Nanobody variants against a Chitinophaga TonB domain

The target is a TonB C-terminal domain-containing protein from Chitinophaga, possibly a single domain of it.

Target sequence: MINRADTLPGGFCKPVEDTMFHEWVVRYPEVAPSFPGGEEGLGRYISKNLHIPEREGIEQPYYASSYPEFIIDVNGKITKMRFANYKNPQTLLDSCIQNVIVKMPKWKPGMCNGVPVQVLYYLPVRL

Starting nanobody: AVQLQASGGGFVQPGGSLRLSCAASGFTFSRYPMGWFRQAPGKEREFVSSISNDGSSTNYADSVKGRFTISRDNSKNTVYLQMNSLRAEDTATYYCAKRLVELRGRAWYYWGQGTQVTVSS

Predicted structure:
């Protein structure tokens, strides 16, 4: 099944209440939150810091994808995090990604009409 | 530590062929897609080709389609690039690359030492 992120509810710069986090978040800000160094910096950070233990096993396909979602608040801090497929058990890759995300430096916050907004950021990761 | 050792570069005349090899160690090779990138002097590094972890899917830059073939041998931890019908514009340092992650449709690679390919008459 393929999800189209551009069809998700929430609309441009429209705050919605996330009932799992009990937080008001924007999914589609005017200016996206930015990791230090932008997308290039984010890619380098994850590439450098993501370490998946080298273990023999038959469950290799379970390591292929992770779907973290996390709140970047108005100060650029990551405050809450989940995986978009949270009904499934957390995989080894999910745990490795979680460790990388919780150690991230402060981001530049998302913006709507020149004002910082709290953003629910979706970062699909594939090996 | 991840190591990627590319070899097989050299001097060749236009229309000639070369086969590049890349020996990999320090990771579970069969888990990861692999690729080749190249960089000519004064230019940015560009994508050449990629191959899925089991070899079932390949991708090529338009400039090399039909002339270059990527392959892999998971029993030897080796990826190959067969380069045929070489042209002067193929002159570059070629880098073997291990895919690290794909983030929002964009792939990030670790690449090793390059091997020089020079195509001149």
């Amino acid at each position: 099944m393929i999800n189209r992120a551009d069809t998700l509810p929430g609309g441009f710069c429209k705050p919605v209440e996330d009932t799992m986090f009990h937080e008001w978040v924007v999914r589609y800000p005017e200016v996206a939150p930015s990791f230090p160094g932008g997308e290039e910096g984010l890619g380098r950070y994850i590439s450098k810091n993501l370490h998946i233990p080298e273990r023999e096993g038959i469950e290799q396909p379970y390591y292929a994808s992770s779907y973290p979602e996390f709140i970047i608040d108005v100060n650029g801090k990551i405050t809450k995090m989940r995986f978009a497929n949270y009904k499934n058990p957390q995989t080894l890759l999910d745990s490795c990604i979680q460790n990388v995300i919780v150690k991230m430096p402060k981001w530049k916050p998302g913006m709507c009409n020149g004002v910082p907004v709290q953003v629910l950021y979706y970062l699909p990761v594939r090996l | 530590a991840v190591q990627l050792q590319a070899s097989g570069g050299g001097f060749v005349q236009p229309g000639g062929s070369l086969r590049l090899s890349c020996a990999a160690s320090g990771f579970t090779f069969s888990r990861y897609p692999m690729g080749w990138f190249r960089q000519a002097p004064g230019k940015e590094r560009e994508f050449v080709s990629s191959i899925s972890n089991d070899g079932s899917s390949t991708n090529y830059a338009d400039s090399v389609k039909g002339r270059f073939t990527i392959s892999r041998d998971n029993s030897k931890n080796t990826v190959y690039l067969q380069m045929n019908s070489l042209r002067a514009e193929d002159t570059a340092t070629y880098y073997c690359a291990k895919r690290l992650v794909e983030l929002r449709g964009r792939a990030w690679y670790y690449w090793g030492q390059g091997t020089q390919v020079t195509v001149s008459s």

The site on the target includes a helical stretch from Glu39 to Ser47, a mostly loop region from Ile52 to Ala64, and a strand and tail from Tyr121 to Leu127. All structures and outcomes here are computed, by comparing predicted interfaces, and none is measured.

Each variant is built on and compared with the current lead, initially the starting nanobody. Residues belong to the nanobody, whose binding loops are CDR1, CDR2 and CDR3, unless marked as the target's.

1. Q: What do glutamine in place of Arg99 and asparagine in place of Arg106 do in CDR3? A: Predicted binding is reduced. In the lead, Arg99 hydrogen-bonds to the backbone of target Leu127, despite lying near the like-charged target Arg126, and Arg106 forms salt bridges with target Glu39 and Glu40. The variant cannot be placed reliably; losing either arginine could be responsible.

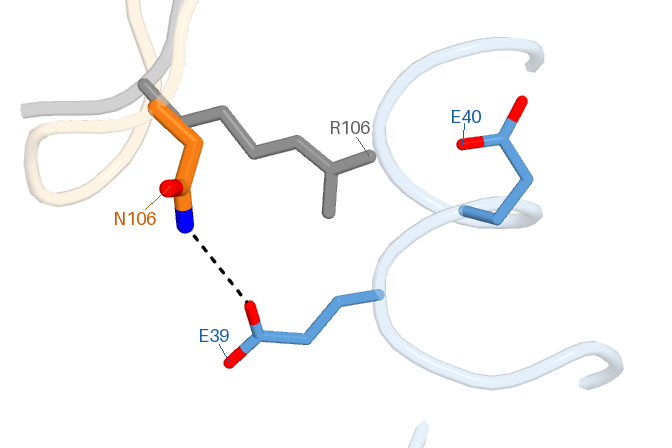
Asparagine in place of Arg106 near target Glu39 and Glu40, with the old side chain gray, the new one orange and target residues blue. Only one of the repeated predictions is pictured each time, with dashes for its possible hydrogen bonds; the text counts only contacts that most of the models share.

2. Q: How does alanine in place of Pro33, in CDR1, fare? A: It is computed to be highly favorable and becomes the current lead. Both residues only graze target Leu127, but Arg31 now rests against target Ile52 and Tyr32 against target Leu127, while Arg104 loses its hydrogen bond to target Tyr121. A small, less constrained residue may let its neighbors settle onto the target.

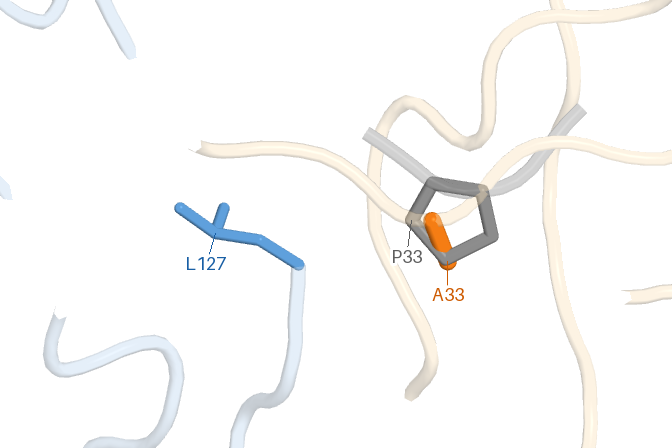
Alanine in place of Pro33, with target Leu127.

3. Q: What about serine in place of Arg31 in CDR1, with phenylalanine in place of Trp108 in CDR3? A: This variant is expected to be a weaker binder. Serine gives up arginine's packing against target Ile52 and Leu127, whereas phenylalanine keeps tryptophan's contact with target Gly43. Thr28, Tyr32 and Val101 also lose contacts, which gains at Arg104 apparently fail to offset.

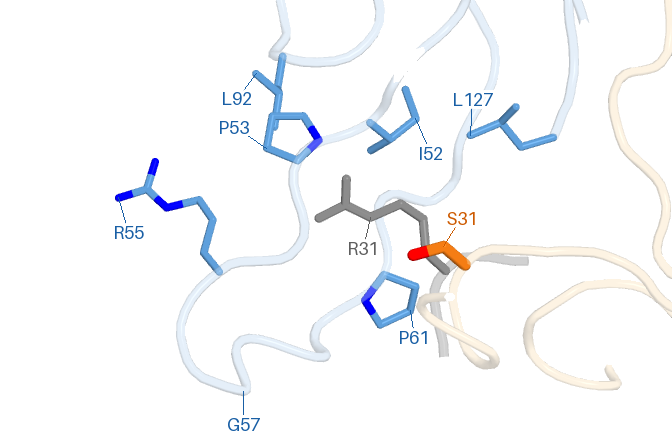
Serine in place of Arg31, with target residues including Ile52, Pro61 and Leu127.

4. Q: What follows from tryptophan in place of Tyr109, in CDR3? A: Predicted binding is improved, and the mutation is carried forward. Neither ring touches the target consistently. Arg104 regains its hydrogen bond to target Tyr121, suggesting an indirect effect, but the contacts offer no firm explanation.

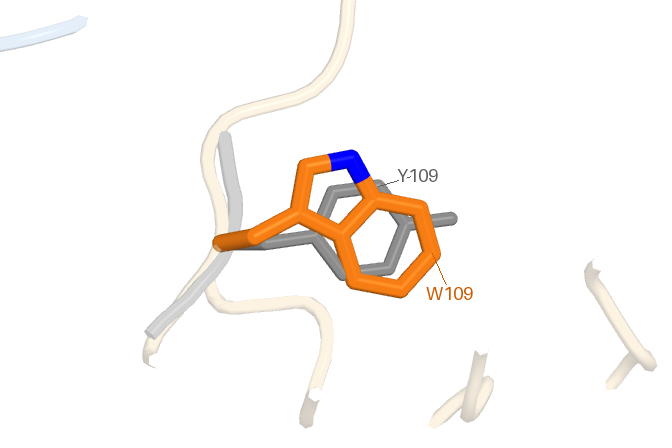
Tryptophan in place of Tyr109, with no target residue close enough to draw.

5. Q: How does leucine in place of Asn53, in CDR2, compare? A: The predicted effect is negative. Asparagine brushes target Tyr62 and Ala64; leucine finds no lasting partner, and the bond from Arg104 to target Tyr121 disappears. The added hydrophobic surface may have nothing to bury itself against.

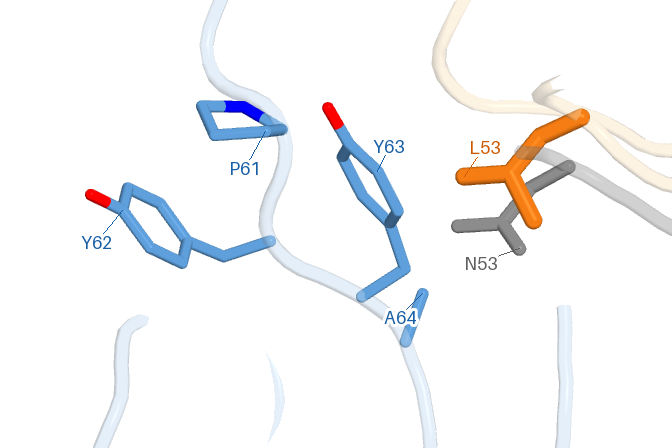
Leucine in place of Asn53, with target Pro61 through Ala64.

6. Q: What happens in CDR3 with serine in place of Val101 and glutamate in place of Leu103? A: The pair is computed to be very unfavorable. In the lead, Val101 lies against target Ile46 and Ser47, and Leu103 against target Leu42, Ile46 and Val125. No dependable binding arrangement emerges for the variant. Polar or charged side chains probably suit this greasy patch poorly, because burying them strips away their water.

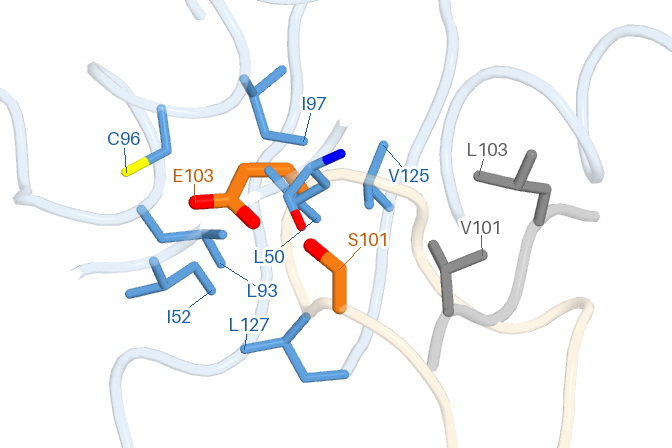
Serine in place of Val101 and glutamate in place of Leu103, laid onto the earlier pose, with target residues including Ile52, Val125 and Leu127.

7. Q: What does glutamine in place of Trp108 do? A: Predicted binding is essentially unchanged, and the lead keeps tryptophan. Glutamine preserves the contact with target Gly43 and also reaches target Arg44 and Ser47. An aromatic ring seems unnecessary on this face of the helix.

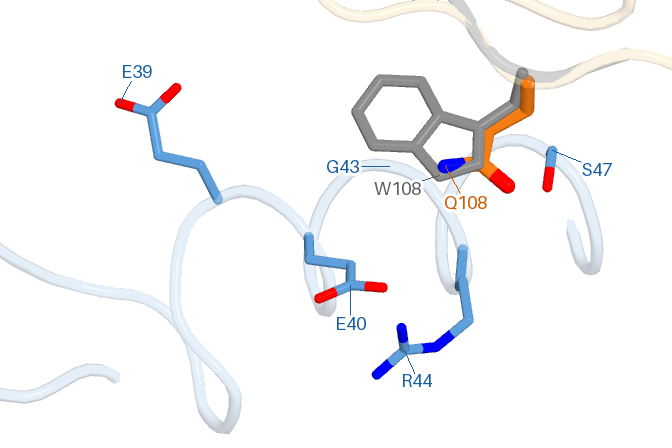
Glutamine in place of Trp108, with target residues including Gly43, Arg44 and Ser47.

8. Q: How does threonine in place of Glu102, in CDR3, fare? A: A much weaker binder is expected. Threonine retains the backbone hydrogen bond and packing with target Arg126 but cannot form glutamate's salt bridge to it. That charge pairing appears important, since a new bridge from Arg106 to target Glu39 does not compensate. Arg31 also loses contact with target Leu127.

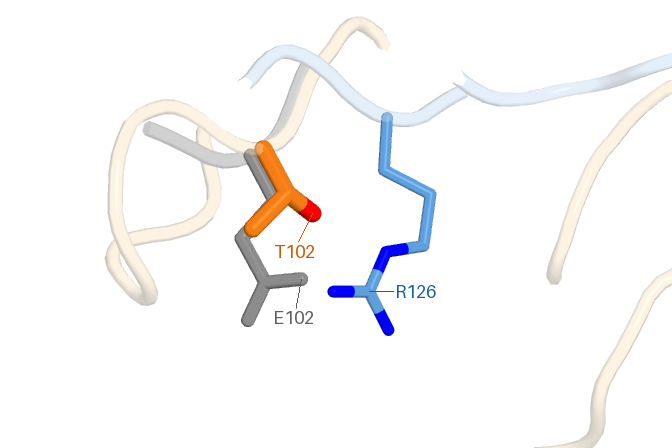
Threonine in place of Glu102, with target Arg126.

9. Q: What about methionine in place of Ala33? A: The predicted effect is strongly negative. Alanine's faint contact with target Leu127 vanishes, and both Arg31 and Tyr32 come away from that leucine, although Trp108 gains contact with target Glu40. The longer side chain may disturb how CDR1 sits.

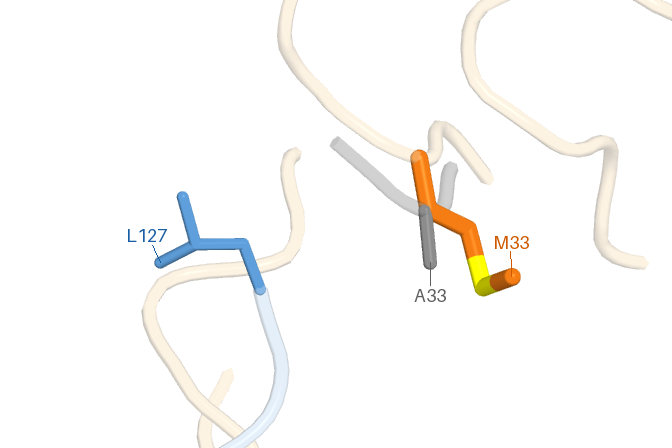
Methionine in place of Ala33, with target Leu127.

10. Q: What follows from glutamate in place of Arg106? A: Predicted binding is sharply reduced. Arginine forms a salt bridge with target Glu40 in the lead, whereas the variant's position on the target is uncertain. Repulsion from the acidic target pair Glu39 and Glu40 is a likely cause.

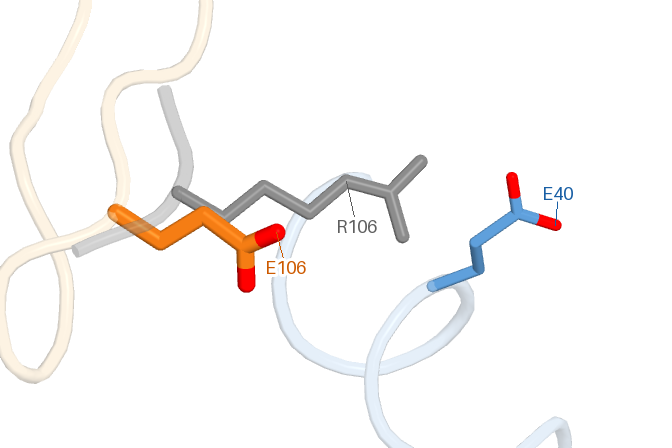
Glutamate in place of Arg106, with target Glu40.

11. Q: How does methionine in place of Tyr32, in CDR1, compare? A: It is computed to be highly unfavorable. Tyrosine leans on target Leu127, but methionine makes no stable contact, and Arg31 loses its hold on target Ile52 and Leu127. The flat, rigid ring may both cover the leucine and brace the loop.

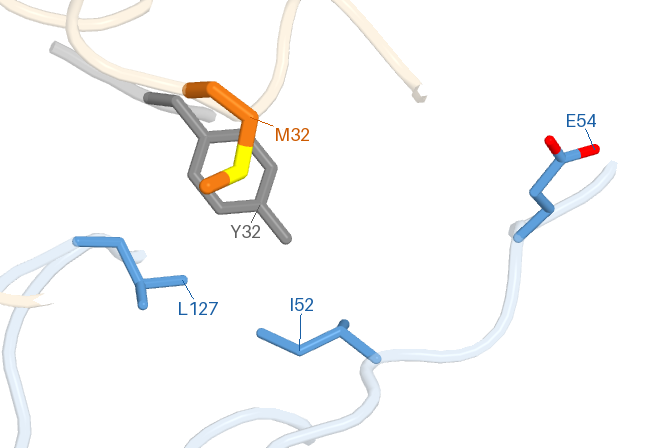
Methionine in place of Tyr32, with target Ile52, Glu54 and Leu127.

12. Q: What does threonine in place of Arg104, in CDR3, do? A: The variant is expected to be a far weaker binder. Arginine lies along target Tyr121 and hydrogen-bonds to it; with threonine, the complex cannot be modelled with confidence. The short side chain plausibly fails to reach the target strand.

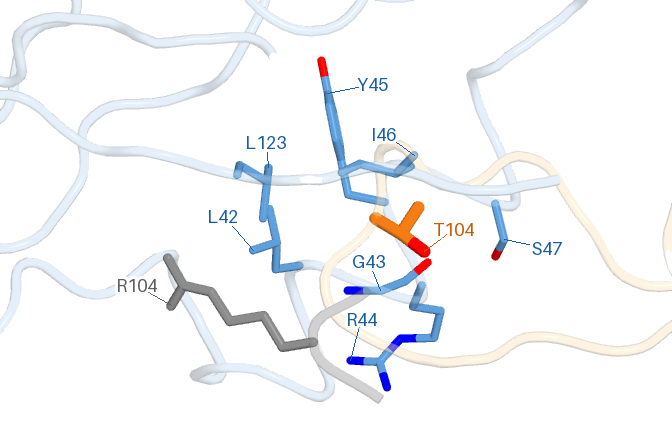
Threonine in place of Arg104, laid onto the earlier pose, with target Leu42 through Ser47 and Leu123.

13. Q: What happens with isoleucine in place of Arg31 and lysine in place of Arg106? A: The predicted effect is positive, and both enter the current lead. Isoleucine keeps the contacts with target Ile52 and Leu127 and adds target Ile58, while lysine preserves the salt bridge to target Glu40. Hydrogen bonding to target Glu54 passes from Thr28 to the Phe27 backbone, Trp108 meets target Glu40, and Arg104 loses its bond to target Tyr121. A better hydrophobic fit at position 31 is plausible, but neither mutation can be credited alone.

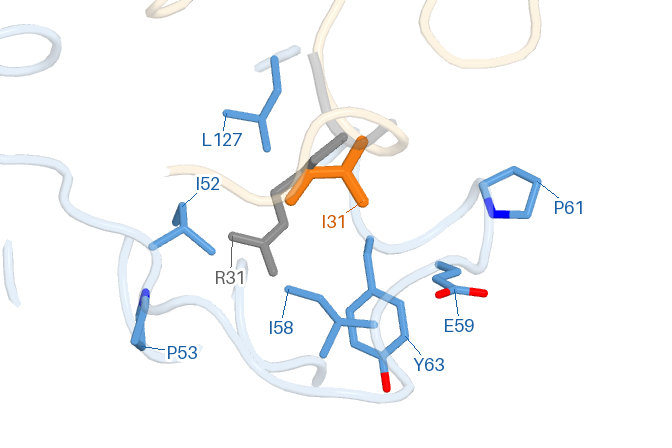
Isoleucine in place of Arg31, with target residues including Ile52, Ile58 and Leu127.

14. Q: How does tryptophan in place of Phe27, in CDR1, fare? A: Predicted binding is reduced. The backbone hydrogen bond to target Glu54 gives way to packing against target Arg55, and Arg99 stops resting on target Leu127. These losses seem to outweigh a restored bond from Arg104 to target Tyr121 and a new contact between Trp108 and target Arg44.

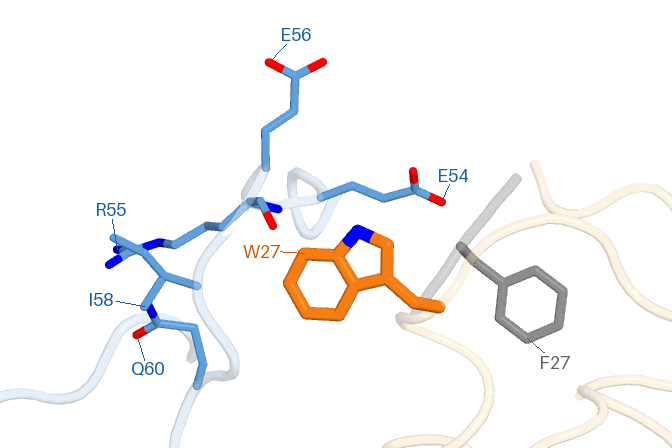
Tryptophan in place of Phe27, with the old binder laid onto the new pose and target residues including Glu54 and Arg55.

15. Q: What about aspartate in place of Phe27 with glutamate in place of neighboring Thr28? A: Together they are computed to be very unfavorable. Position 27 loses its bond to target Glu54, and Glu28, like threonine, only skims the target loop. The nanobody shifts, and Arg99 loses its packing with target Leu127. The added acids may be repelled by target Glu54, though losing the ring could also matter.

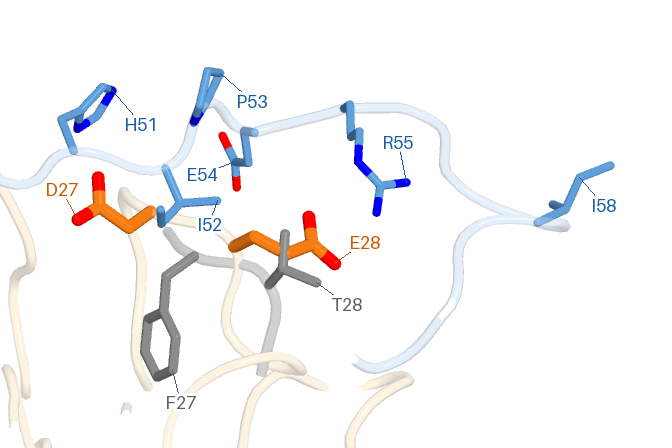
Aspartate in place of Phe27 and glutamate in place of Thr28, with target His51 through Arg55 and Ile58.

16. Q: What follows from aspartate in place of Trp108? A: A weaker binder is expected. Tryptophan covers target Glu40, Gly43 and Ser47, whereas aspartate only hydrogen-bonds to that serine. Val101 gains contact with target Val125, but Lys106 loses its salt bridge to target Glu40. Since glutamine is tolerated here, negative charge or shorter reach is the likelier problem than polarity.

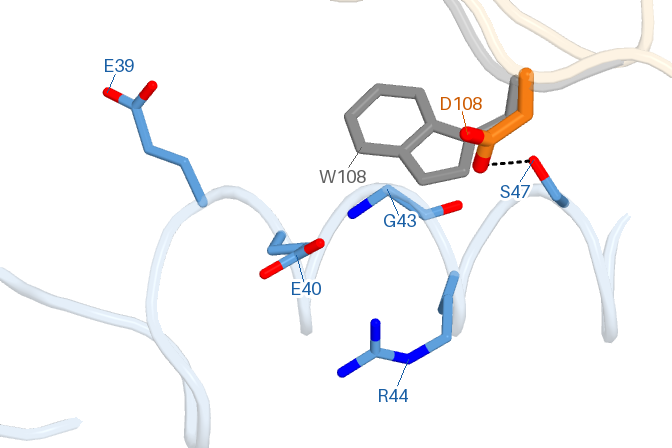
Aspartate in place of Trp108, with target residues including Glu40, Gly43 and Ser47.

17. Q: What do glutamate in place of Val101 and leucine in place of Arg104 do? A: Predicted binding is greatly reduced. In the lead, valine sits against target Ile46 and Ser47, while arginine contacts target Tyr121 and hydrogen-bonds to the backbone of target Tyr122. The variant's placement is unreliable. A charge beside the hydrophobic patch and the loss of arginine's hydrogen-bond donors could each contribute.

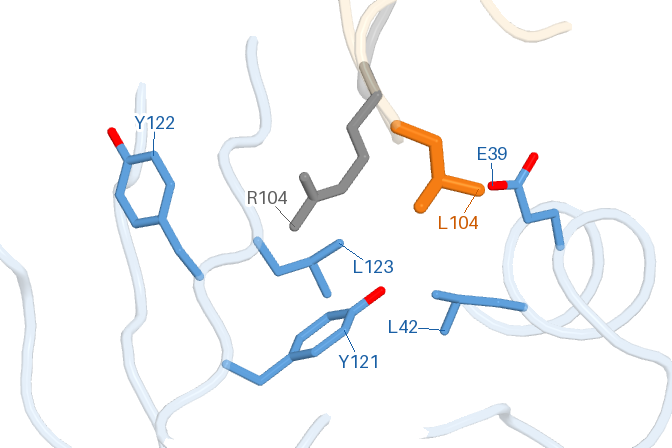
Leucine in place of Arg104, with target residues including Tyr121, Tyr122 and Leu123.

18. Q: How does methionine in place of Ile31 compare? A: The predicted effect is about neutral, so isoleucine stays. Methionine keeps the contacts with target Ile52 and Leu127 but misses target Ile58, suggesting that this contact is dispensable.

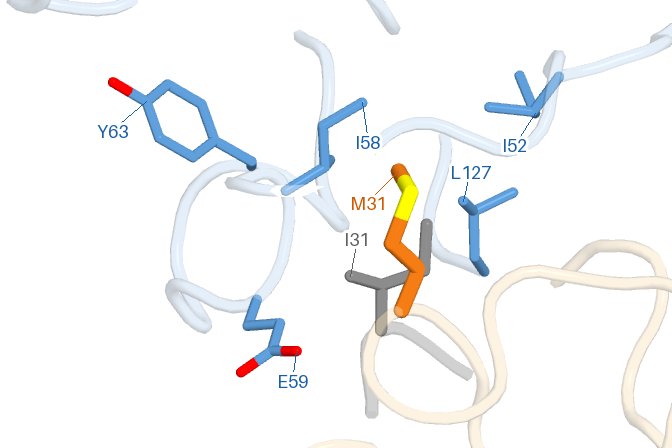
Methionine in place of Ile31, with target residues including Ile52, Ile58 and Leu127.

The best design overall is variant 13, which is expected to be a far stronger binder than the start and has a confidently predicted interface. It carries isoleucine in place of Arg31, alanine in place of Pro33, lysine in place of Arg106 and tryptophan in place of Tyr109.

Final nanobody: AVQLQASGGGFVQPGGSLRLSCAASGFTFSIYAMGWFRQAPGKEREFVSSISNDGSSTNYADSVKGRFTISRDNSKNTVYLQMNSLRAEDTATYYCAKRLVELRGKAWWYWGQGTQVTVSS

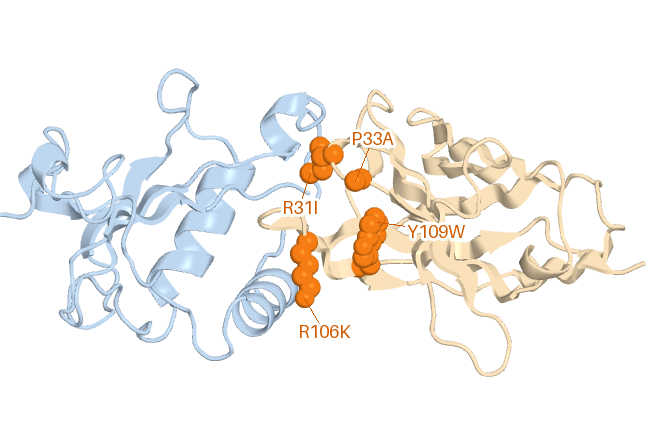
The final complex, with the target pale blue, the nanobody pale orange and side chains that differ from the start as orange spheres.

Against this target, the predictions favor a CDR3 with a hydrophobic center and well-matched charges around it. Val101 and Leu103 cover the patch around target Ile46, an acid at 102 faces target Arg126, a long arginine at 104 reaches target Tyr121, and a positive residue at 106 pairs with target Glu40. Position 108 accepts tryptophan or glutamine, and tryptophan is favored at 109 without steady target contact. In CDR1, they favor phenylalanine at 27, isoleucine or methionine at 31 against target Ile52 and Leu127, tyrosine at 32 and a small alanine at 33.

The predictions disfavor acids at 106 and 108, proline or methionine at 33, and leucine at 53. On the evidence of paired mutations, they also argue against acids at 27 and 28 and polar or charged side chains at 101 and 103.